# Mutating a minibinder against an archaeal phosphatase domain

The target was an archaeal protein containing a tyrosine-specific protein phosphatase domain: MRIMTAGYALIPRFLPSVPTLVMRIYDSYPGSHNTADVELRESNLLTVCEYTFDDQDVDTLVQHYPETDLTSLAERHVLFTPDIAKTIIDDFREHYLLDGDVLVHCTLCVSRSPAVVMGLNDVFNLGWSTDKMMKKKASYNKMVYRMIRKVGGKY

The starting design was an 88-residue minibinder: MSERRRREVERLLERFEREGGETSYEGETVTVTAIPSPSSSSGGEAYRLEAVDNEDERLVPAPKVLVETAEEFPEVLNEVLDQLERSS

Folding the sequences together gives this model.
């Protein structure tokens, strides 16, 4: 099994060669140059799961800005939650294939999709070095990663 | 796109046009390969772009992507390189 990340601009050109689970991450707001602007090429090889959560790291935000208005933030954004993490974990468990591929994508593949990949790697013991991935994907969303691990029982 | 990256894209395109066949750009941490695709339409030449991490070939920092015409090659290559730089 290979796992891939991508930003939205490459998605219309993705060419699967094996059965592939695609986990698409949407922003909550109407798109301008984001996931909602693009469609996957039609293929019998694809299983598609969709998620909506904005790129917010509430834990880091509150750490640097203790007076952050969490109520206002939650009114303007769809925040990542334990329920979304559970859905991601359950979808992956149901649909991944050992000899298939996984593509996790968000708008820019900098924050949300790397965090999901790292979380799934730890929860399902996929065999990649999380420390190496953290170094290469240093801007991953720490809250998303930690919450996937917590919900998946990896603390 | 930076002027340095624009020049690198142009040099790779010139090599591909001159040599034909499989052509690679070898960066410090990532290698990008353009592979001609025989499944292209009868009128055009299609390519597959692949990006591989130089330290671990199992890390696929960008999916394999299709370039249907030579005219769109610089734009698609630039987006692959942009994605890799954002991820590093």
């Amino acid at each position: 099994m290979r796992i891939m990340t991508a930003g939205y601009a490459l998605i219309p050109r993705f060419l699967p060669s094996v059965p592939t689970l695609v986990m698409r991450i949407y922003d909550s707001y109407p798109g301008s140059h984001n996931t909602a602007d693009v469609e996957l090429r039609e293929s019998n090889l694809l299983t598609v799961c969709e998620y909506t959560f904005d790129d917010q790291d509430v834990d880091t935000l509150v750490q640097h800005y203790p007076e952050t208005d969490l109520t206002s933030l939650a009114e303007r954004h769809v925040l990542f939650t334990p329920d979304i993490a559970k859905t991601i974990i359950d979808d992956f468990r149901e649909h991944y294939l050992l000899d298939g591929d996984v593509l996790v994508h968000c708008t820019l593949c900098v924050s949300r999709s790397p965090a999901v990949v790292m979380g799934l790697n730890d929860v399902f013991n996929l065999g990649w070095s999380t420390d190496k991935m953290m170094k290469k994907k240093a801007s991953y969303n720490k809250m998303v990663y930690r919450m996937i691990r917590k919900v998946g029982g990896k603390y | 796109m930076s002027e340095r990256r624009r020049r690198e894209v142009e040099r790779l395109l010139e090599r591909f046009e001159r040599e034909g066949g499989e052509t690679s750009y070898e960066g410090e941490t990532v290698t990008v390969t353009a592979i001609p695709s025989p499944s292209s339409s009868s009128g055009g030449e299609a390519y597959r772009l692949e990006a591989v991490d130089n330290e671990d070939e199992r890390l696929v920092p960008a999916p394999k992507v299709l370039v249907e015409t030579a005219e769109e090659f610089p734009e698609v290559l630039n987006e692959v390189l942009d994605q890799l730089e954002r991820s590093s």

The site centered on the target's N-terminal strand and the helix after it. A binder loop and strand, spanning R58 to L66, ran past target R2, M4, F14 and L15, while the binder's second helix lay against target L10 and R13 and reached the L108–V110 loop. Target R41, W128, K136 and K137 offered further contacts. All structures and outcomes here came from computation rather than measurement. Each design was made from the best one so far, called the baseline.

1. The first design combined K64I and Q83F. Binder loop residue K64 shared a backbone hydrogen bond with target L15, while Q83, on the second helix, hydrogen-bonded to the backbone of target T5 and G7. Against the baseline, the pair ranked lower for predicted binding. I64 kept its bond and reached target M4. F83 still rested against target A6, L10 and C109, but its ring could not replace glutamine's hydrogen bonds, a plausible cost that was not tested alone.

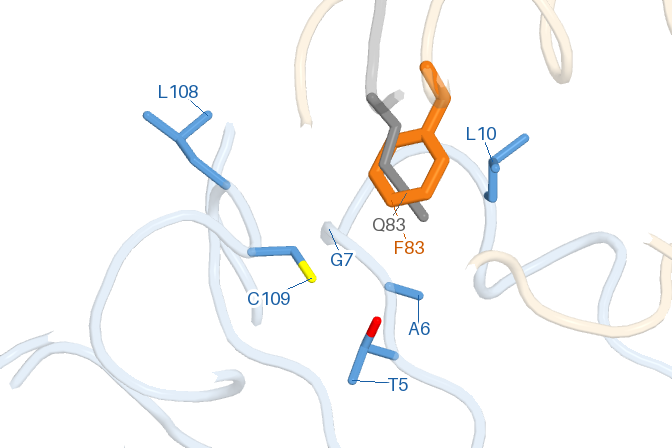
Q83F beside target T5, G7 and C109, with the old side chain gray, the new one orange and target residues blue. Dashes in these pictures mark polar contacts in a single prediction; the text goes by what most predictions agree on, which may be fewer bonds.

2. Next, K64P alone replaced the lysine whose backbone bonded to target L15. Predicted binding improved, and this became the baseline. Proline preserved the bond and settled against target M4 and F14, while binder P63 and L66 picked up nonpolar contacts. Its compact ring probably suited this hydrophobic patch and may have stiffened the loop.

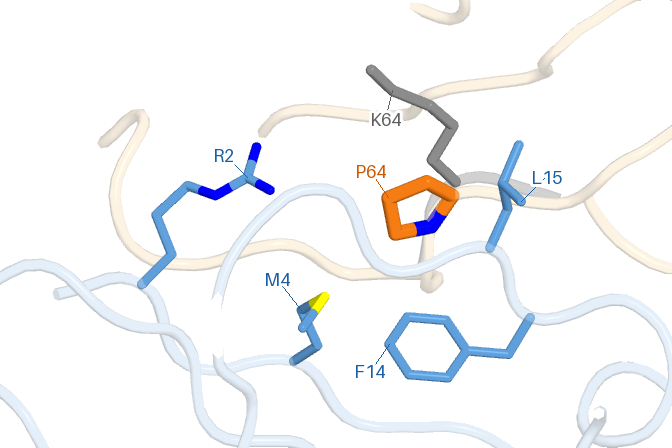
K64P with target R2, M4, F14 and L15.

3. R58M was paired with V65A. Binder loop residue R58 leaned on target W128 and hydrogen-bonded to the backbones of I3 and L126; V65, on the fourth strand, touched target L10 and R13. So mutated, the binder was expected to bind less strongly. M58 lay against target K132 instead, A65 only grazed R13, and binder V60 also lost its pairing with target I3. Either the shifted loop or the smaller side chain could have been responsible.

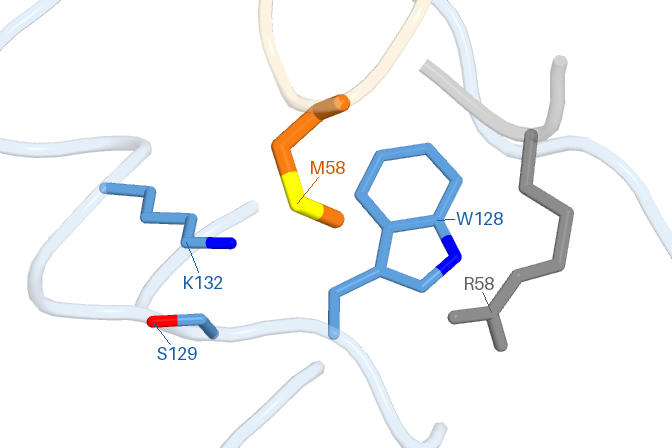
R58M near target W128, S129 and K132, with the old binder overlaid on the new pose.

4. E72Y replaced a glutamate on the second helix that formed a salt bridge with target R13. The variant ranked below the baseline for modelled binding. Tyrosine found no lasting contact, which suggested that the negative charge opposite the arginine had been useful.

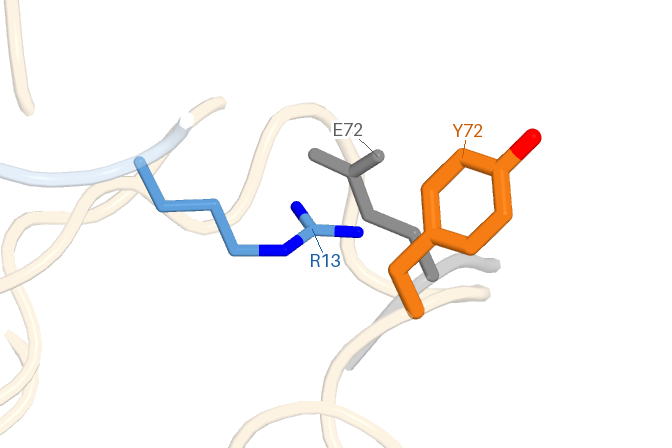
E72Y beside target R13.

5. E22R changed a binder loop residue with no stable target contact, and V67I a fourth-strand residue that just brushed target R13. The computed binding improved, and both mutations were carried forward. Neither new side chain held on to the target, so the contacts did not explain the gain.

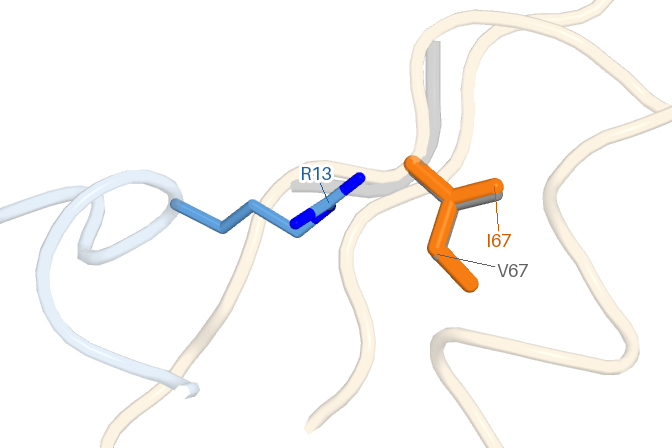
V67I near target R13.

6. L59M came with R86Y. Binder loop residue L59 rested on target W128, while R86, on the second helix, lay against target L108 and V110 and hydrogen-bonded to the L108 backbone. This binder was predicted to bind less strongly. M59 only skimmed target W128 and M133, Y86 moved to K137, and binder D56 and R58 lost hydrogen bonds. Both regions seemed to loosen, leaving each mutation's share unclear.

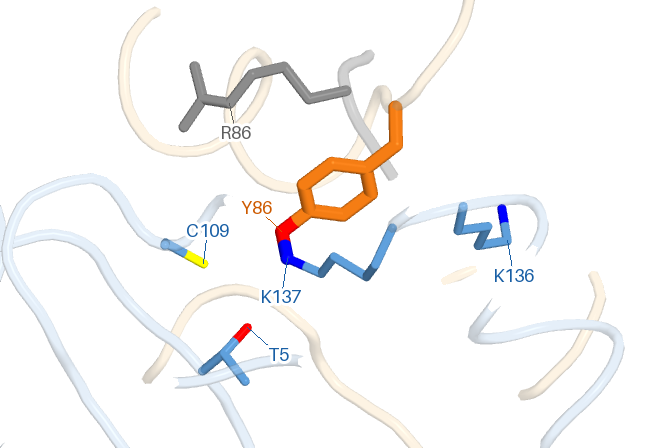
R86Y near target T5, C109, K136 and K137, with the old binder overlaid on the new pose.

7. A62T altered a binder loop residue in light contact with target T5 and L10, and E72W replaced the salt-bridge partner of target R13. Compared with the baseline, the design ranked far lower for predicted binding. It could not be placed reliably on the target, so there were no new contacts to interpret. Losing the charge probably hurt, as in design 4, but the threonine or the tryptophan's bulk may have contributed.

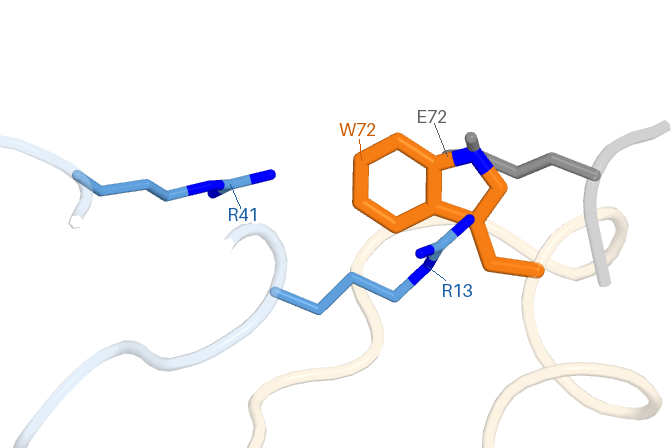
E72W with target R13 and R41.

8. R86Y was then made alone, replacing the arginine that met target L108 and V110. Predicted binding weakened greatly. Tyrosine touched V110 but lost both the packing and the hydrogen bond at L108, and binder D56 lost its bond to target W128. Arginine's long, flexible hydrogen-bond donor apparently fitted this loop better than a rigid ring. The contacts did not show why the drop was larger than in design 6.

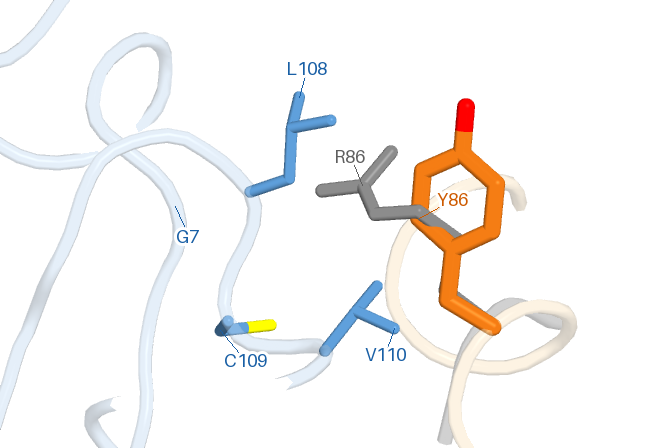
R86Y beside target G7, L108, C109 and V110.

9. S39F and V60M changed two binder loops. S39 had no persistent target contact, whereas V60 lay against target R2 and M4 and paired with the backbone of I3. With these mutations the binder was expected to bind more strongly, and it became the baseline. M60 kept those contacts and added a backbone hydrogen bond to target T5, while F39 found no steady partner. Longer pairing along the target strand was the likelier explanation, although neither mutation was tested separately.

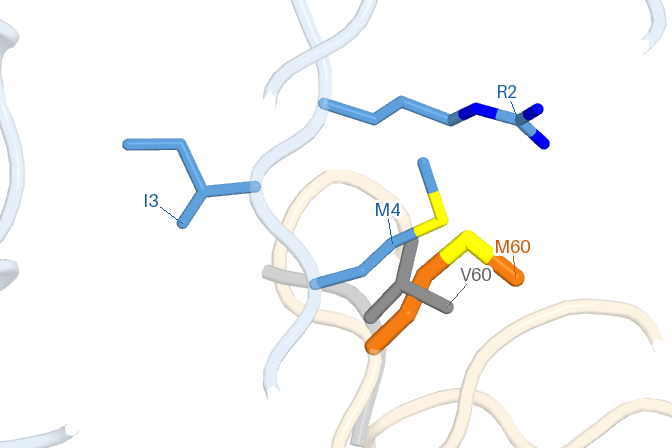
V60M alongside target R2, I3 and M4.

10. D82S replaced an aspartate on the second helix that made no lasting contact with the target. The variant ranked below the baseline for computed binding. Serine made none either, so the interface offered no explanation; an effect on the helix itself was possible.

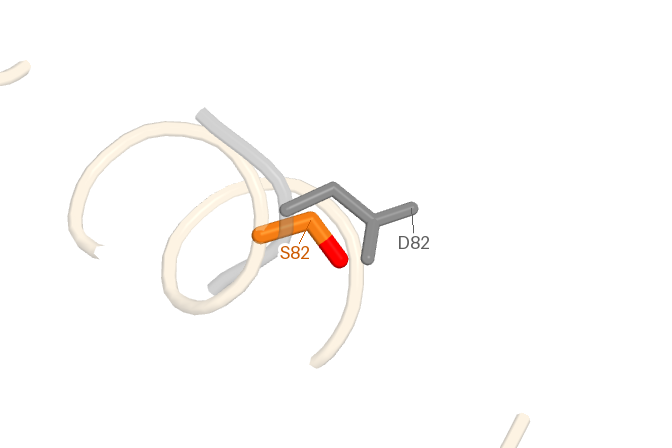
D82S, with no target residue close enough to draw.

11. R58L was combined with R86Y. Binder R58 touched target R2 and W128 and paired with the I3 backbone, while R86 met target L108 and V110. Modelled binding weakened. L58 made a backbone hydrogen bond to target W128, but both it and binder M60 lost their pairing with I3, and Y86 again retained only V110. Because R86Y had been costly alone, the leucine's own effect remained uncertain.

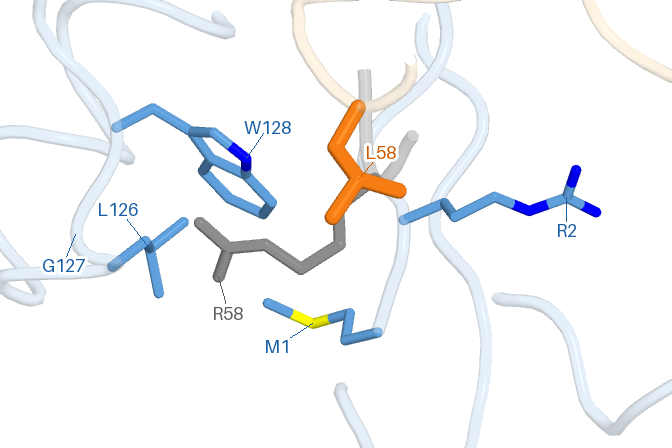
R58L near target R2, L126 and W128.

12. E55M replaced a binder loop glutamate that formed a salt bridge with target K136. The resulting binder was predicted to bind less strongly. Methionine made no stable contact, and the loop rearranged: binder E57 gained a salt bridge with target K132, but D56 and R58 lost their bonds to target W128 and I3. A negative charge at position 55 probably helped hold the loop in place.

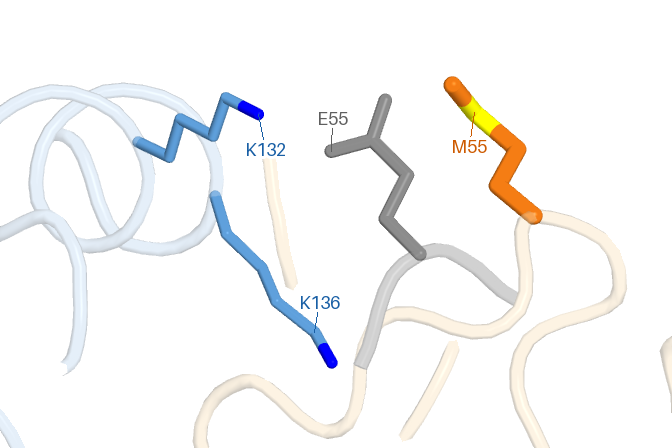
E55M with target K132 and K136.

13. S24T added a methyl group to a first-strand residue that had no steady contact with the target. It ranked about level with the baseline for predicted binding and was not kept. Threonine likewise engaged nothing on the target, consistent with a mild change outside the interface.

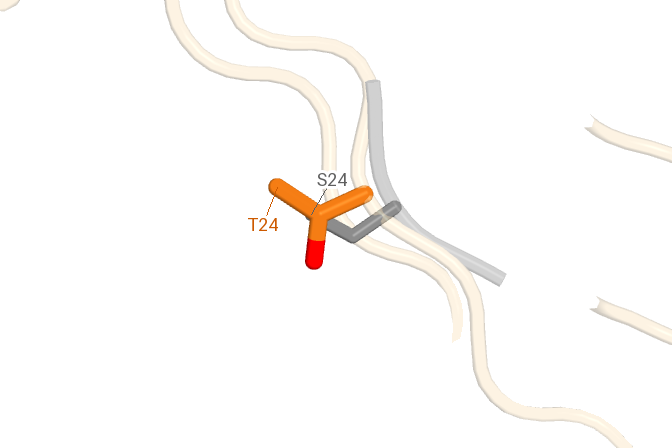
S24T, with no target residue near enough to show.

14. D53G was paired with M60F. Binder D53, on the third strand, formed a salt bridge with target K136, and M60 lay along target R2 to T5. Computed binding weakened. Glycine lost the bridge, while F60 gave up the backbone pairing and lodged among target residues including P114, V117, M118 and M133. Binder D56 and R58 also lost hydrogen bonds. Extensive new hydrophobic packing apparently did not make up for the combined losses.

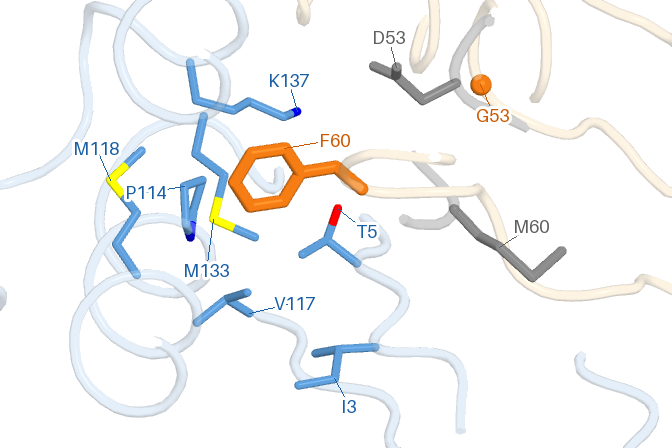
M60F and D53G with target I3, T5, V117, M118 and M133, with the old binder overlaid on the new pose.

15. E55D shortened the binder loop's acidic partner for target K136, and S87Q lengthened a second-helix residue that touched and hydrogen-bonded to target K137. This binder was expected to bind more strongly and became the baseline. D55 preserved the salt bridge. Q87 kept K137 and added hydrogen bonds to target T5 and the C109 backbone. Glutamine's longer reach plausibly helped, though the aspartate may have contributed too.

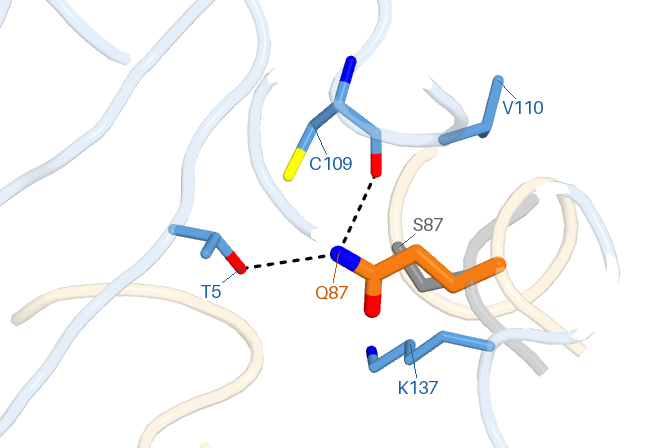
S87Q among target T5, C109, V110 and K137.

16. D56E and L59Y changed two binder loop residues resting on target W128; D56 also hydrogen-bonded to it, and L59 also touched target M133. Against the baseline, the pair ranked lower for predicted binding. E56 had no lasting contact, while Y59 shifted to target S129 and K132 and made a backbone hydrogen bond to K136. One or both larger side chains probably fitted poorly around the tryptophan.

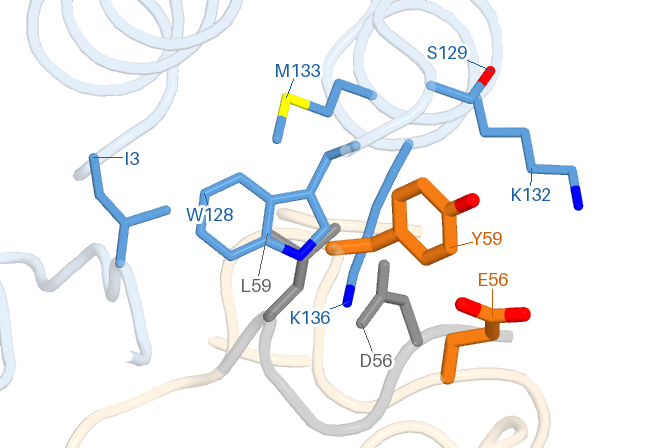
L59Y and D56E near target W128, S129, K132, M133 and K136.

The best design overall was design 15, carrying E22R, S39F, E55D, V60M, K64P, V67I and S87Q. It ranked far above the start for predicted binding, and its interface was modelled with confidence. Its sequence was: MSERRRREVERLLERFEREGGRTSYEGETVTVTAIPSPFSSSGGEAYRLEAVDNDDERLMPAPPVLIETAEEFPEVLNEVLDQLERQS

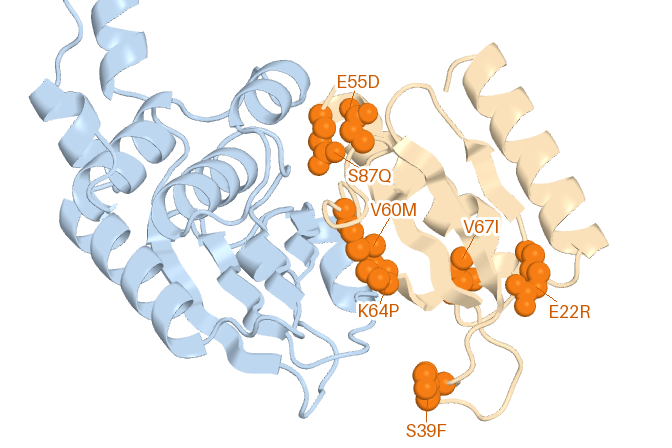
The final complex, with the target pale blue, the binder pale orange and side chains that differ from the start as orange spheres.

So what did this target want from a binder? The predictions favored a loop whose backbone paired with the target's N-terminal strand, with binder R58 bonding to I3 and M60 to I3 and T5. They preferred proline to lysine at binder position 64, next to the contacts of P63 with target M4, A6 and F14. Binder V65 and V80 supplied nonpolar cover for target L10, while the short acid D56 and aliphatic L59 fitted against target W128.

Around that center, the predictions favored acidic side chains opposite the target's positive charges: binder E72 for R13, and positions 53 and 55 for K136. Binder E68 met target R41 similarly but was never varied. On the second helix, they favored long polar side chains, Q83, R86 and Q87, that could hydrogen-bond to the target's backbone.

The clearest things to avoid were aromatic replacements at binder positions 72 and 86, loss of the charge at 55, and serine at 82. Phenylalanine at 60 or 83 and hydrophobic replacements at 58 also appeared only in designs with weaker predicted binding, though always alongside another mutation. Across these designs, added packing was favored when the main backbone pairing and salt bridges stayed in place.